Designing a minibinder against a Cellvibrio cytochrome c5 family protein

The target is a cytochrome c5 family protein from Cellvibrio, or possibly one domain of it.

Target sequence: MLKLSSAALLALVFASGVTVADDAAIDAKYQKSCKLCHDGGLMGAPKTGDVAAWAPRLEKGNEVLLKHIKEGFNAMPPKGTCADCTDEEFLKLVEKMSK

Its site combines the helical residues Lys32, Ser33, Leu36 and Cys37 with the loop residues Leu42, Met43, Asn74 through Pro78, and Thr81. We approach it with a 78-residue minibinder.

Starting design: SDEARVIVALMDHLFRLMKRRAREGRLSREDFEDFRELMRLFRSHPREEILRQPGAERVIRDMREIREVMRRQFGDEL

Predicted structure:
Amino acid sequence: MLKLSSAALLALVFASGVTVADDAAIDAKYQKSCKLCHDGGLMGAPKTGDVAAWAPRLEKGNEVLLKHIKEGFNAMPPKGTCADCTDEEFLKLVEKMSK
Amino acid sequence: SDEARVIVALMDHLFRLMKRRAREGRLSREDFEDFRELMRLFRSHPREEILRQPGAERVIRDMREIREVMRRQFGDEL
Repeated sequence: MLKLSSAALLALVFASGVTVADDAAIDAKYQKSCKLCHDGGLMGAPKTGDVAAWAPRLEKGNEVLLKHIKEGFNAMPPKGTCADCTDEEFLKLVEKMSK
Repeated sequence: SDEARVIVALMDHLFRLMKRRAREGRLSREDFEDFRELMRLFRSHPREEILRQPGAERVIRDMREIREVMRRQFGDEL
């Protein structure tokens, strides 16, 4: 018990540091590019936190979802105006908004 | 500024969609309320910063056109 090892502590610290930095960057991109439409559902955007509104969009799968985000879809402009967002960042933004 | 660039890009896209809906006779009360919010966002930023952005002249022209259609359909609530 007292030798719950330095390796376990190092692994936790490493994983925690990466997760925290990634979350902060995603939050900043949400505030800059997504919030204007997704906080209040402007132009029919699915609201952040509205699980029911997001469900049919998520059901189409990540490939269709990314295609629509990157090309634009209905009122959503191409990339949601986030020119420097990666595919991974888009999926993390969707996860943030859909739960 | 980066915020002004985002606002102009967003409005350029949304106003083109609203113009299409107007031509098809499909503007709704919800579109009117959304347009009011977009105008509030536009006016909440320094006009000079907005005008420096690519596409700002088109956005302003489109906004005036949509505003007139909205006023005719929904009255003078803008």

The binder's first helix lies across the target from Lys32 to Met43 and the Asn74 loop, while its second meets target Leu36, Leu42 and Met43. Each step mutates the binder and compares the result with the baseline, the best design so far. All structures and binding effects here are model predictions, and experiments might show something different.

1. What happens with p.Val6Leu, p.Leu14Met and p.Leu17Glu? Val6 grazes target Lys32, Leu36 and Thr81, while both leucines rest on target Met43 and Ala75. The combination is predicted to be neutral, and the baseline stays. The binder shifts: Leu6 settles against target Ser33, Leu36 and Thr81, Met14 keeps only Ala75, and Glu17 has no lasting contact. Gains at one end of the helix may offset losses at the other.

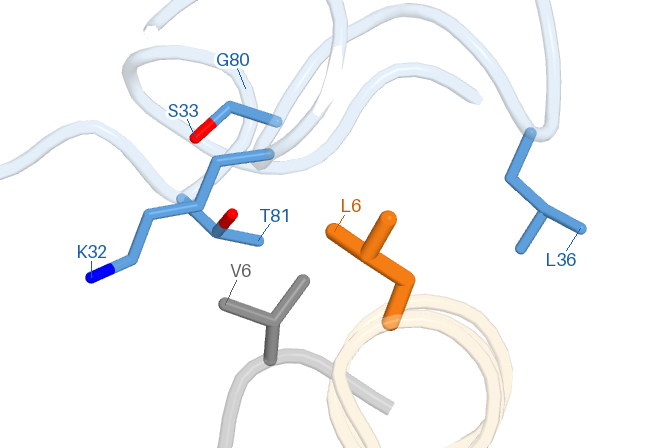
The site of p.Val6Leu with target Lys32, Ser33, Leu36 and Thr81, showing the old side chain in gray, the new in orange and target residues in blue. Dashes in these pictures mark polar contacts in a single prediction; some don't hold up in repeat predictions, and the text doesn't count them.

2. How do the same positions take p.Val6Ala, p.Leu14Phe and p.Leu17Asp? Again Val6 skims the target near Leu36, and the leucines cover target Met43 and Ala75. This variant ranks worse, with no reliable placement on the target. A short, charged aspartate may suit that nonpolar patch poorly, but the three effects cannot be separated.

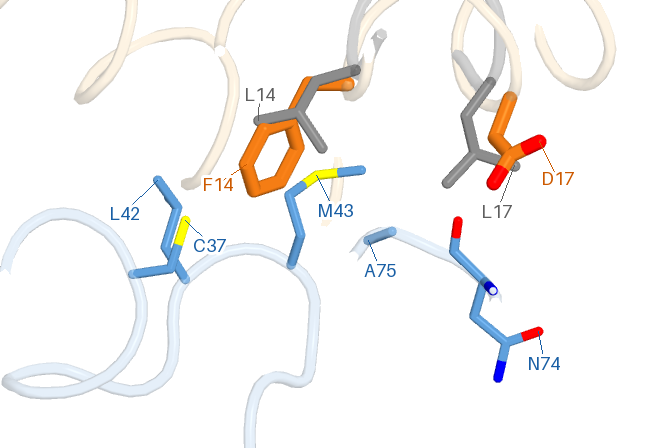
Mutations p.Leu14Phe and p.Leu17Asp, overlaid on the earlier pose near target Met43, Asn74 and Ala75.

3. Can the binder take p.Met18Gln, where Met18 lies against target Met43? The mutation is predicted to be strongly deleterious, and the model finds no convincing pose. Glutamine is similar in size but polar, so the position probably needs nonpolar character, either to cover target Met43 or to support the binder's fold.

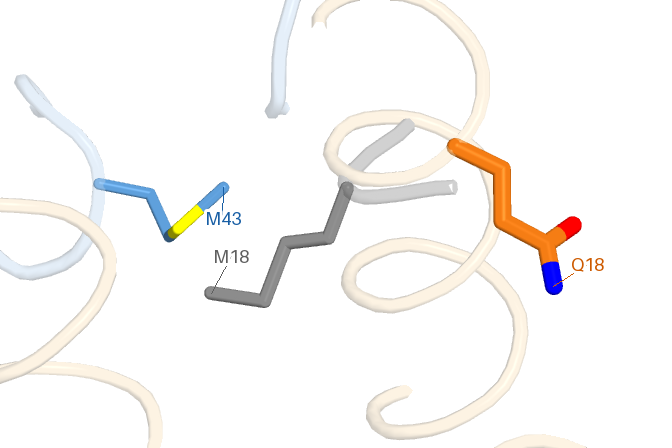
Mutation p.Met18Gln, overlaid on the earlier pose beside target Met43.

4. What does p.Asp34Met do in the second helix? Asp34 touches target Leu42 and Met43 and hydrogen-bonds to the Met43 backbone. The variant outperforms the baseline by a wide margin in silico and replaces it. Met34 only brushes target Met43 and Ala75. Elsewhere, binder Arg5 gains hydrogen bonds to target Thr81 and the Lys32 backbone, while binder Asp2 loses its salt bridge to Lys32. Removing a charge from nonpolar surroundings may matter more than anything methionine itself touches.

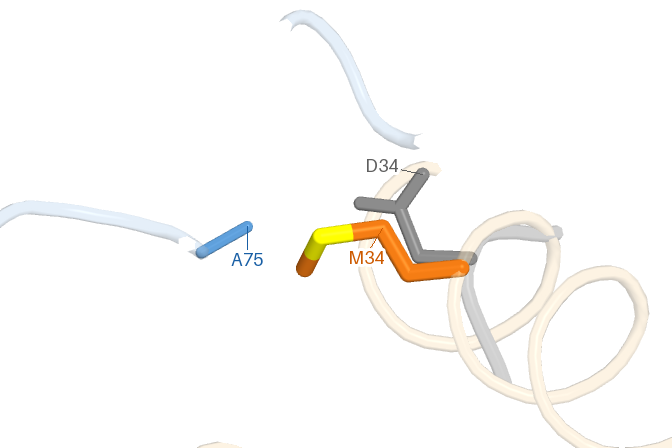
Mutation p.Asp34Met near target Ala75, with the old binder overlaid on the new pose.

5. With Met34 in place, how do p.Glu3Met, p.Ile7Phe and p.Glu37Trp fare? Glu3 and Ile7 lightly touch target Leu36; Glu37 now lies against target Leu42 and Met43 and hydrogen-bonds to the Met43 backbone. The trio ranks far worse and yields no dependable pose. The new rings may crowd the interface, though no single mutation can be blamed.

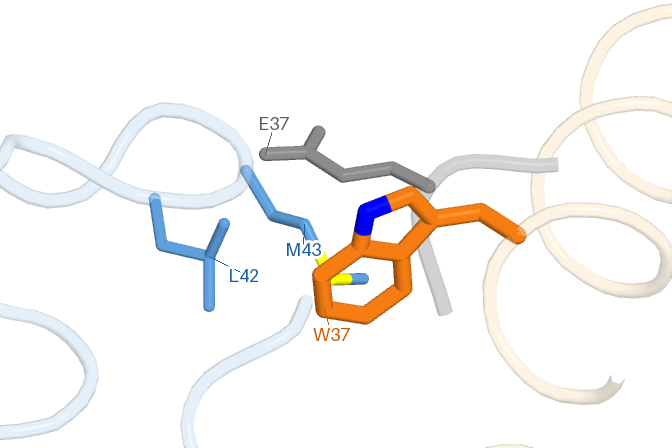
Mutation p.Glu37Trp with target Leu42 and Met43.

6. What about p.Ile7Tyr, p.His13Met and p.Glu37Ile? Ile7 grazes target Leu36, and Glu37 meets target Leu42 and Met43. His13 lies along target Ala75 through Pro78, hydrogen-bonding to the backbone of Asn74 and Met76. The set is predicted to destabilize the complex severely, and its placement is uncertain. Neither methionine nor isoleucine can make the old side-chain hydrogen bonds, and tyrosine may be too bulky.

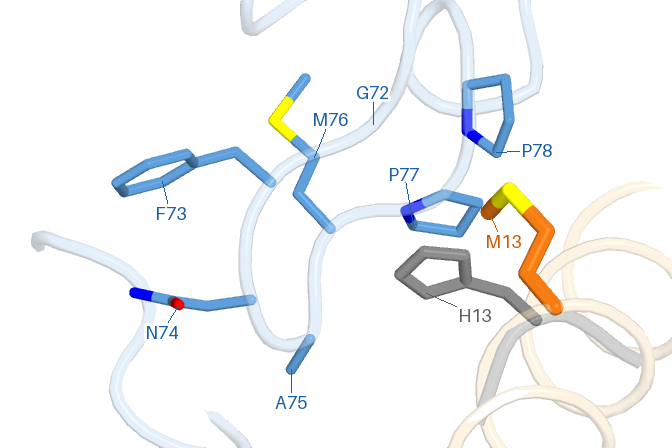
Mutation p.His13Met, overlaid on the earlier pose along target Gly72 through Pro78.

7. Suppose p.His13Met comes with p.Leu14Val and p.Leu17Ala instead? His13 bonds to the target's Asn74 loop, Leu14 covers target Met43 and Ala75, and Leu17 just reaches target Asn74. The variant underperforms in silico. Met13 spreads along target Gly72 through Pro77 without hydrogen bonds, Val14 keeps only Ala75, and Ala17 loses touch. Broader contact with the loop apparently cannot make up for the lost bonds and smaller neighbours.

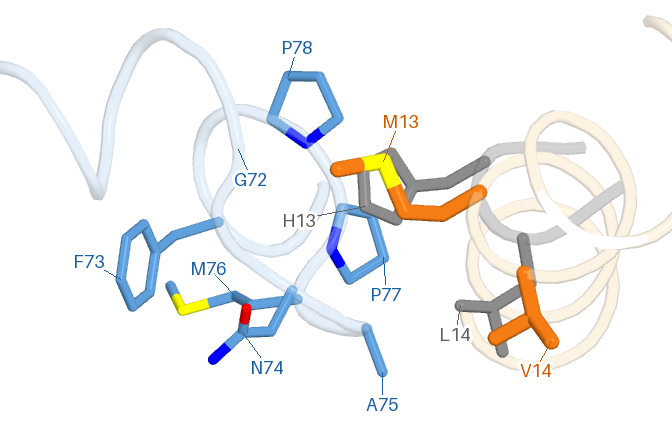
Mutations p.His13Met and p.Leu14Val with target Gly72 through Pro78.

8. Does p.Glu3Ile matter, given that Glu3 only skims target Leu36? It is predicted to be neutral, so the baseline stands. Ile3 touches the same leucine just as lightly, probably sitting too far out for its nonpolar surface to count.

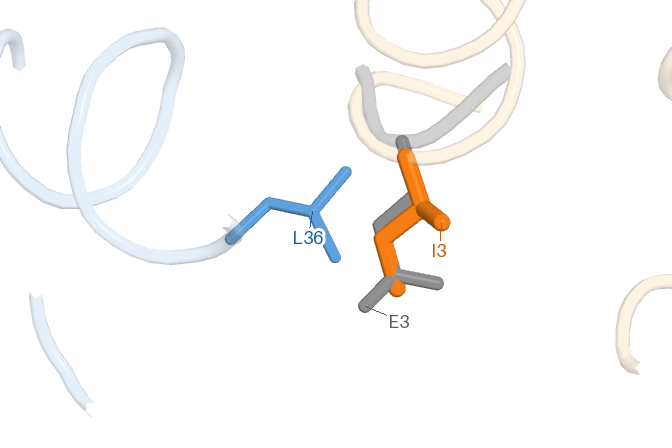
Mutation p.Glu3Ile with target Leu36.

9. What follows from p.Glu37Gln, at the residue that meets target Leu42 and bonds to the Met43 backbone? The variant ranks about level with the baseline and is not kept. Gln37 loses target Leu42 but retains Met43 and the hydrogen bond, suggesting that the negative charge is dispensable.

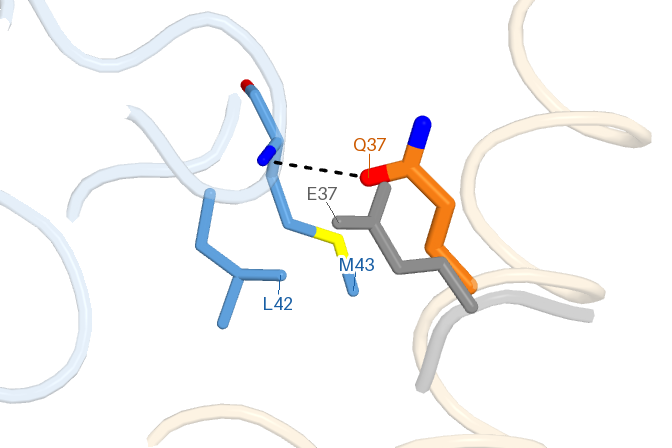
Mutation p.Glu37Gln with target Leu42 and Met43.

10. And if p.Glu3Gln removes the charge from the residue grazing target Leu36? Little changes in silico, and the baseline holds. Gln3 makes the same faint contact. With acidic, nonpolar and amide side chains faring alike, this position seems to be a tolerant edge.

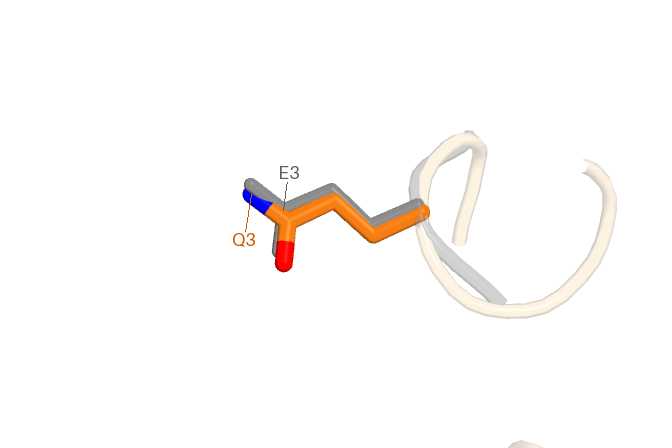
Mutation p.Glu3Gln, with no target residue close enough to draw.

11. How does p.His13Gln fare, when His13 follows the target loop and bonds to the backbone of Asn74 and Met76? The swap is predicted to be neutral and is not adopted. Gln13 keeps the bond to target Asn74 and lies along Ala75 through Pro77, giving up the Met76 bond and the Pro78 contact. An amide can apparently do enough of the ring's job.

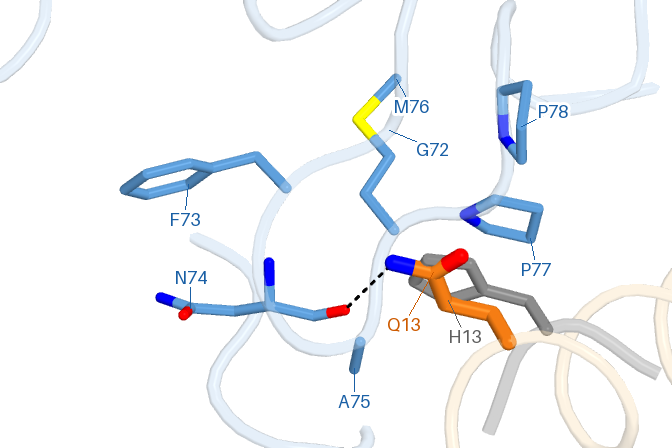
Mutation p.His13Gln with target Gly72 through Pro78.

12. What comes of p.Ile7Asn, p.Leu17Lys and p.Leu41Phe? Ile7 brushes target Leu36, Leu41 rests against it, and Leu17 grazes target Asn74. The variant underperforms badly in silico, with no trustworthy pose. A polar group and a larger ring may both disturb the cover over target Leu36, although the lysine could also contribute.

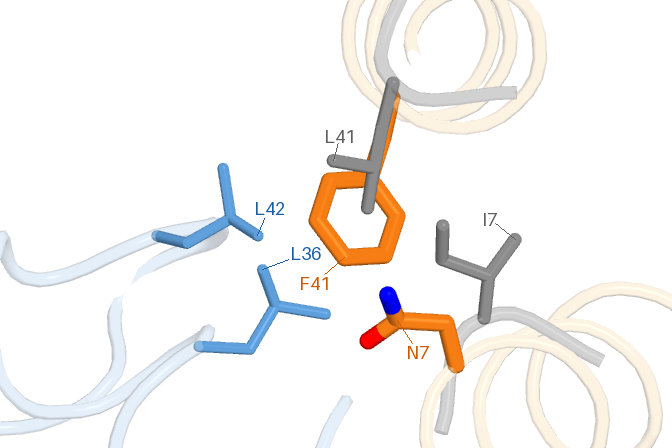
Mutations p.Leu41Phe and p.Ile7Asn, overlaid on the earlier pose near target Leu36 and Leu42.

13. Where do p.Asp2Glu, p.Leu10Ile and p.Leu41Thr lead? Asp2 touches target Lys32, Leu10 sits against target Met43 and Pro77, and Leu41 covers target Leu36. Together they are predicted to be deleterious. Glu2 and Ile10 keep the same partners, but Thr41 leaves target Leu36 and merely skims Leu42, and binder Leu14 loses target Met43. Thinner nonpolar packing is a plausible cause.

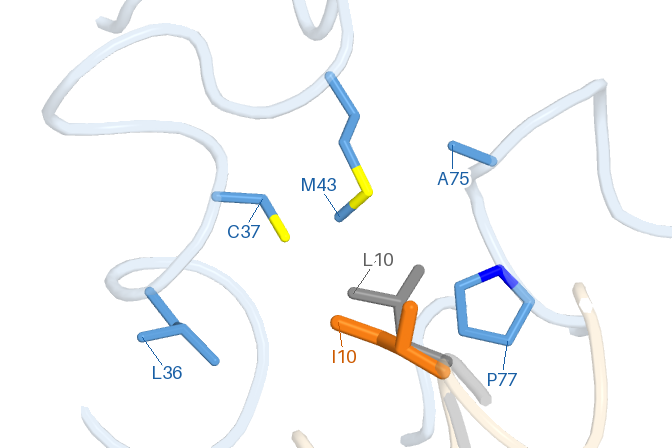
Mutation p.Leu10Ile with target Leu36, Cys37, Met43, Ala75 and Pro77.

14. What is the effect of p.Asp2Thr, p.Glu3Leu and p.Leu10Asp? The old residues meet, respectively, target Lys32, the edge of Leu36, and Met43 with Pro77. The variant ranks far worse, and the model cannot place it with confidence. Since position 3 has been tolerant, a charge in Leu10's nonpolar seat is the leading suspect, though it is not tested alone.

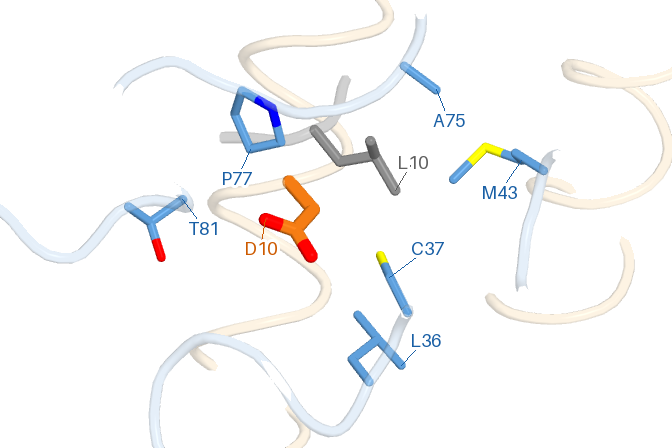
Mutation p.Leu10Asp with target Leu36, Cys37, Met43, Ala75, Pro77 and Thr81.

15. How does the binder respond to p.Glu3Asp, p.Leu10Phe and p.Glu37Pro? Glu3 skims target Leu36, Leu10 meets target Met43 and Pro77, and Glu37 bonds to the target's Met43 backbone. The set is predicted to destabilize the complex. Asp3 remains marginal, while Phe10 reaches target Cys37, Leu42, Met43 and Ala75 but leaves Pro77. Pro37 touches target Met43 without the hydrogen bond. The ring may fit poorly, and proline may distort the second helix.

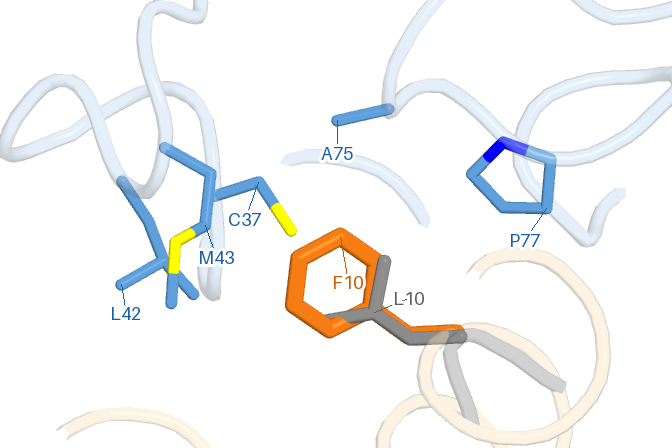
Mutation p.Leu10Phe with target Cys37, Leu42, Met43, Ala75 and Pro77.

16. What does p.Leu10Trp do alone, in the seat between target Met43 and Pro77? It is predicted to be strongly deleterious. Trp10 keeps both partners, adds target Cys37 and Leu42, and hydrogen-bonds to the Ala75 backbone. Yet binder Glu37 loses target Leu42 and its bond to Met43. The large ring probably wins its contacts by displacing its neighbours.

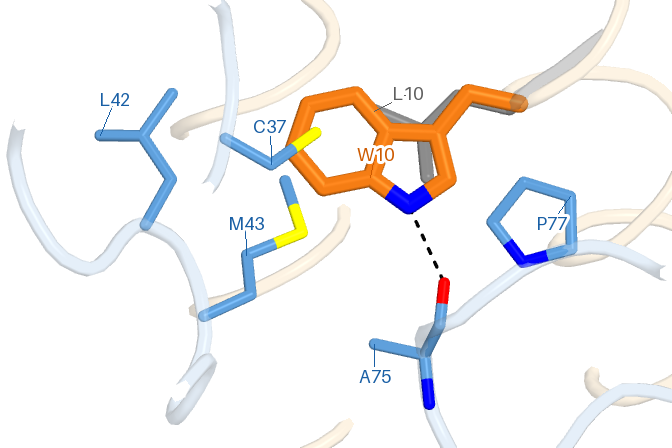
Mutation p.Leu10Trp with target Cys37, Leu42, Met43, Ala75 and Pro77.

17. What should we expect from p.Leu17Gln, p.Ala22Gly and p.Met34Ala? Leu17 grazes target Asn74, Ala22 makes no lasting contact, and Met34 brushes target Met43 and Ala75. The variant ranks about the same, leaving the baseline in place. Gln17 hydrogen-bonds to the target's Asn74 backbone, Gly22 stays clear, and Ala34 just reaches target Met43, while binder Leu14, Glu37 and Leu41 lose contacts. This fits the idea that step 4 works mainly by removing aspartate, though the new bond could mask a cost.

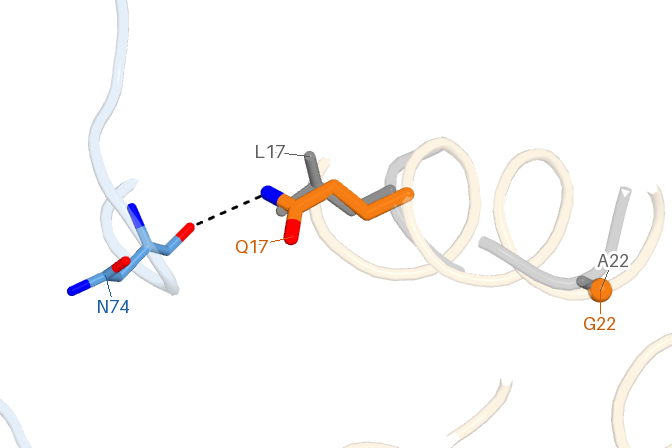
Mutations p.Leu17Gln and p.Ala22Gly with target Asn74.

18. How do p.Leu14Phe, p.Glu37Gln and p.Asp76Gly work together? Leu14 covers target Met43 and Ala75, Glu37 meets target Leu42 and Met43, and Asp76, in a binder loop, has no stable target contact. The combination is predicted to be beneficial and becomes the baseline. Phe14 rests on target Met43, Gln37 keeps the old contacts and backbone bond, and Gly76 stays away. Binder Met34 and Leu17 settle against target Met43 and Asn74 respectively, and binder Arg21 gains a hydrogen bond to Asn74. Snugger packing may explain the gain, but credit cannot be assigned: Gln37 alone is neutral, and Phe14 also appears in the poorer variant of step 2.

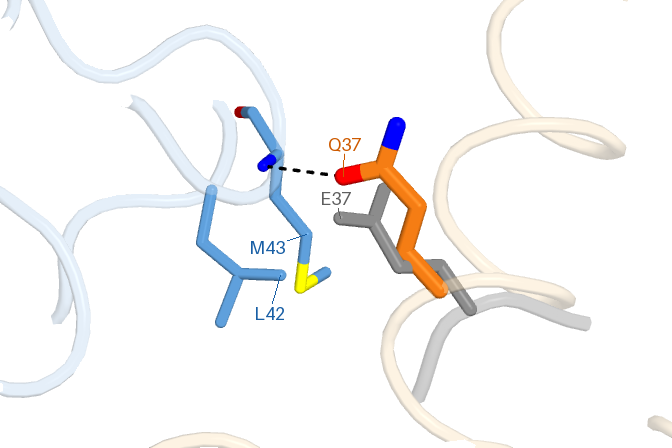
Mutation p.Glu37Gln with target Leu42 and Met43.

This design is the best overall. It carries p.Asp34Met from step 4 and p.Leu14Phe, p.Glu37Gln and p.Asp76Gly from step 18, ranks far better than the start, and has a confidently predicted interface.

Final design: SDEARVIVALMDHFFRLMKRRAREGRLSREDFEMFRQLMRLFRSHPREEILRQPGAERVIRDMREIREVMRRQFGGEL

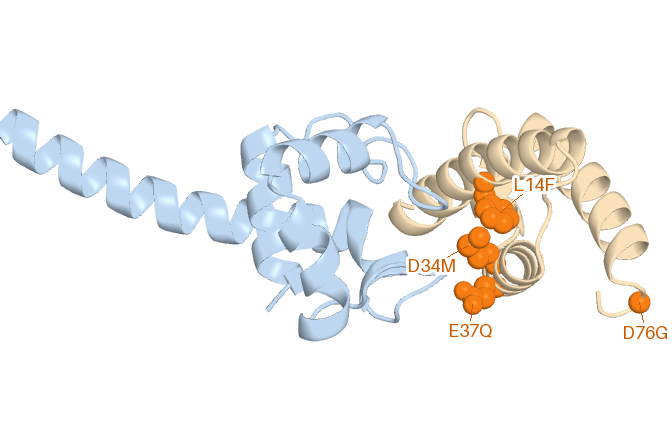
The whole final complex, with the target in pale blue, the binder in pale orange and side chains that differ from the start as orange spheres.

What, then, does this target want? The predictions favor nonpolar cover around target Met43, supplied by binder Leu10, Phe14, Met34 and Leu38, with binder Val6, Ile7 and Leu41 over target Leu36. Leucine fares best among the residues tried at position 10, and position 34 seems to prefer a nonpolar residue to aspartate. Methionine is worth keeping at 18, although it makes no steady target contact in the final model.

Around that patch, the predictions favor hydrogen bonds: histidine or glutamine at binder position 13 for the target's Asn74 backbone, and glutamine or glutamate at 37 for the Met43 backbone. Binder Arg5 bonds to target Lys32 and Thr81, and binder Arg21 to target Asn74, though neither arginine is tested by mutation. Position 3 leaves room for choice.

The clearest things to avoid are tryptophan at binder position 10, glutamine at 18 and aspartate at 34. Combined mutations also cast doubt on a charge at 10, aromatic or polar residues at 7, replacing Leu41, and losing the hydrogen-bonding side chains at 13 and 37.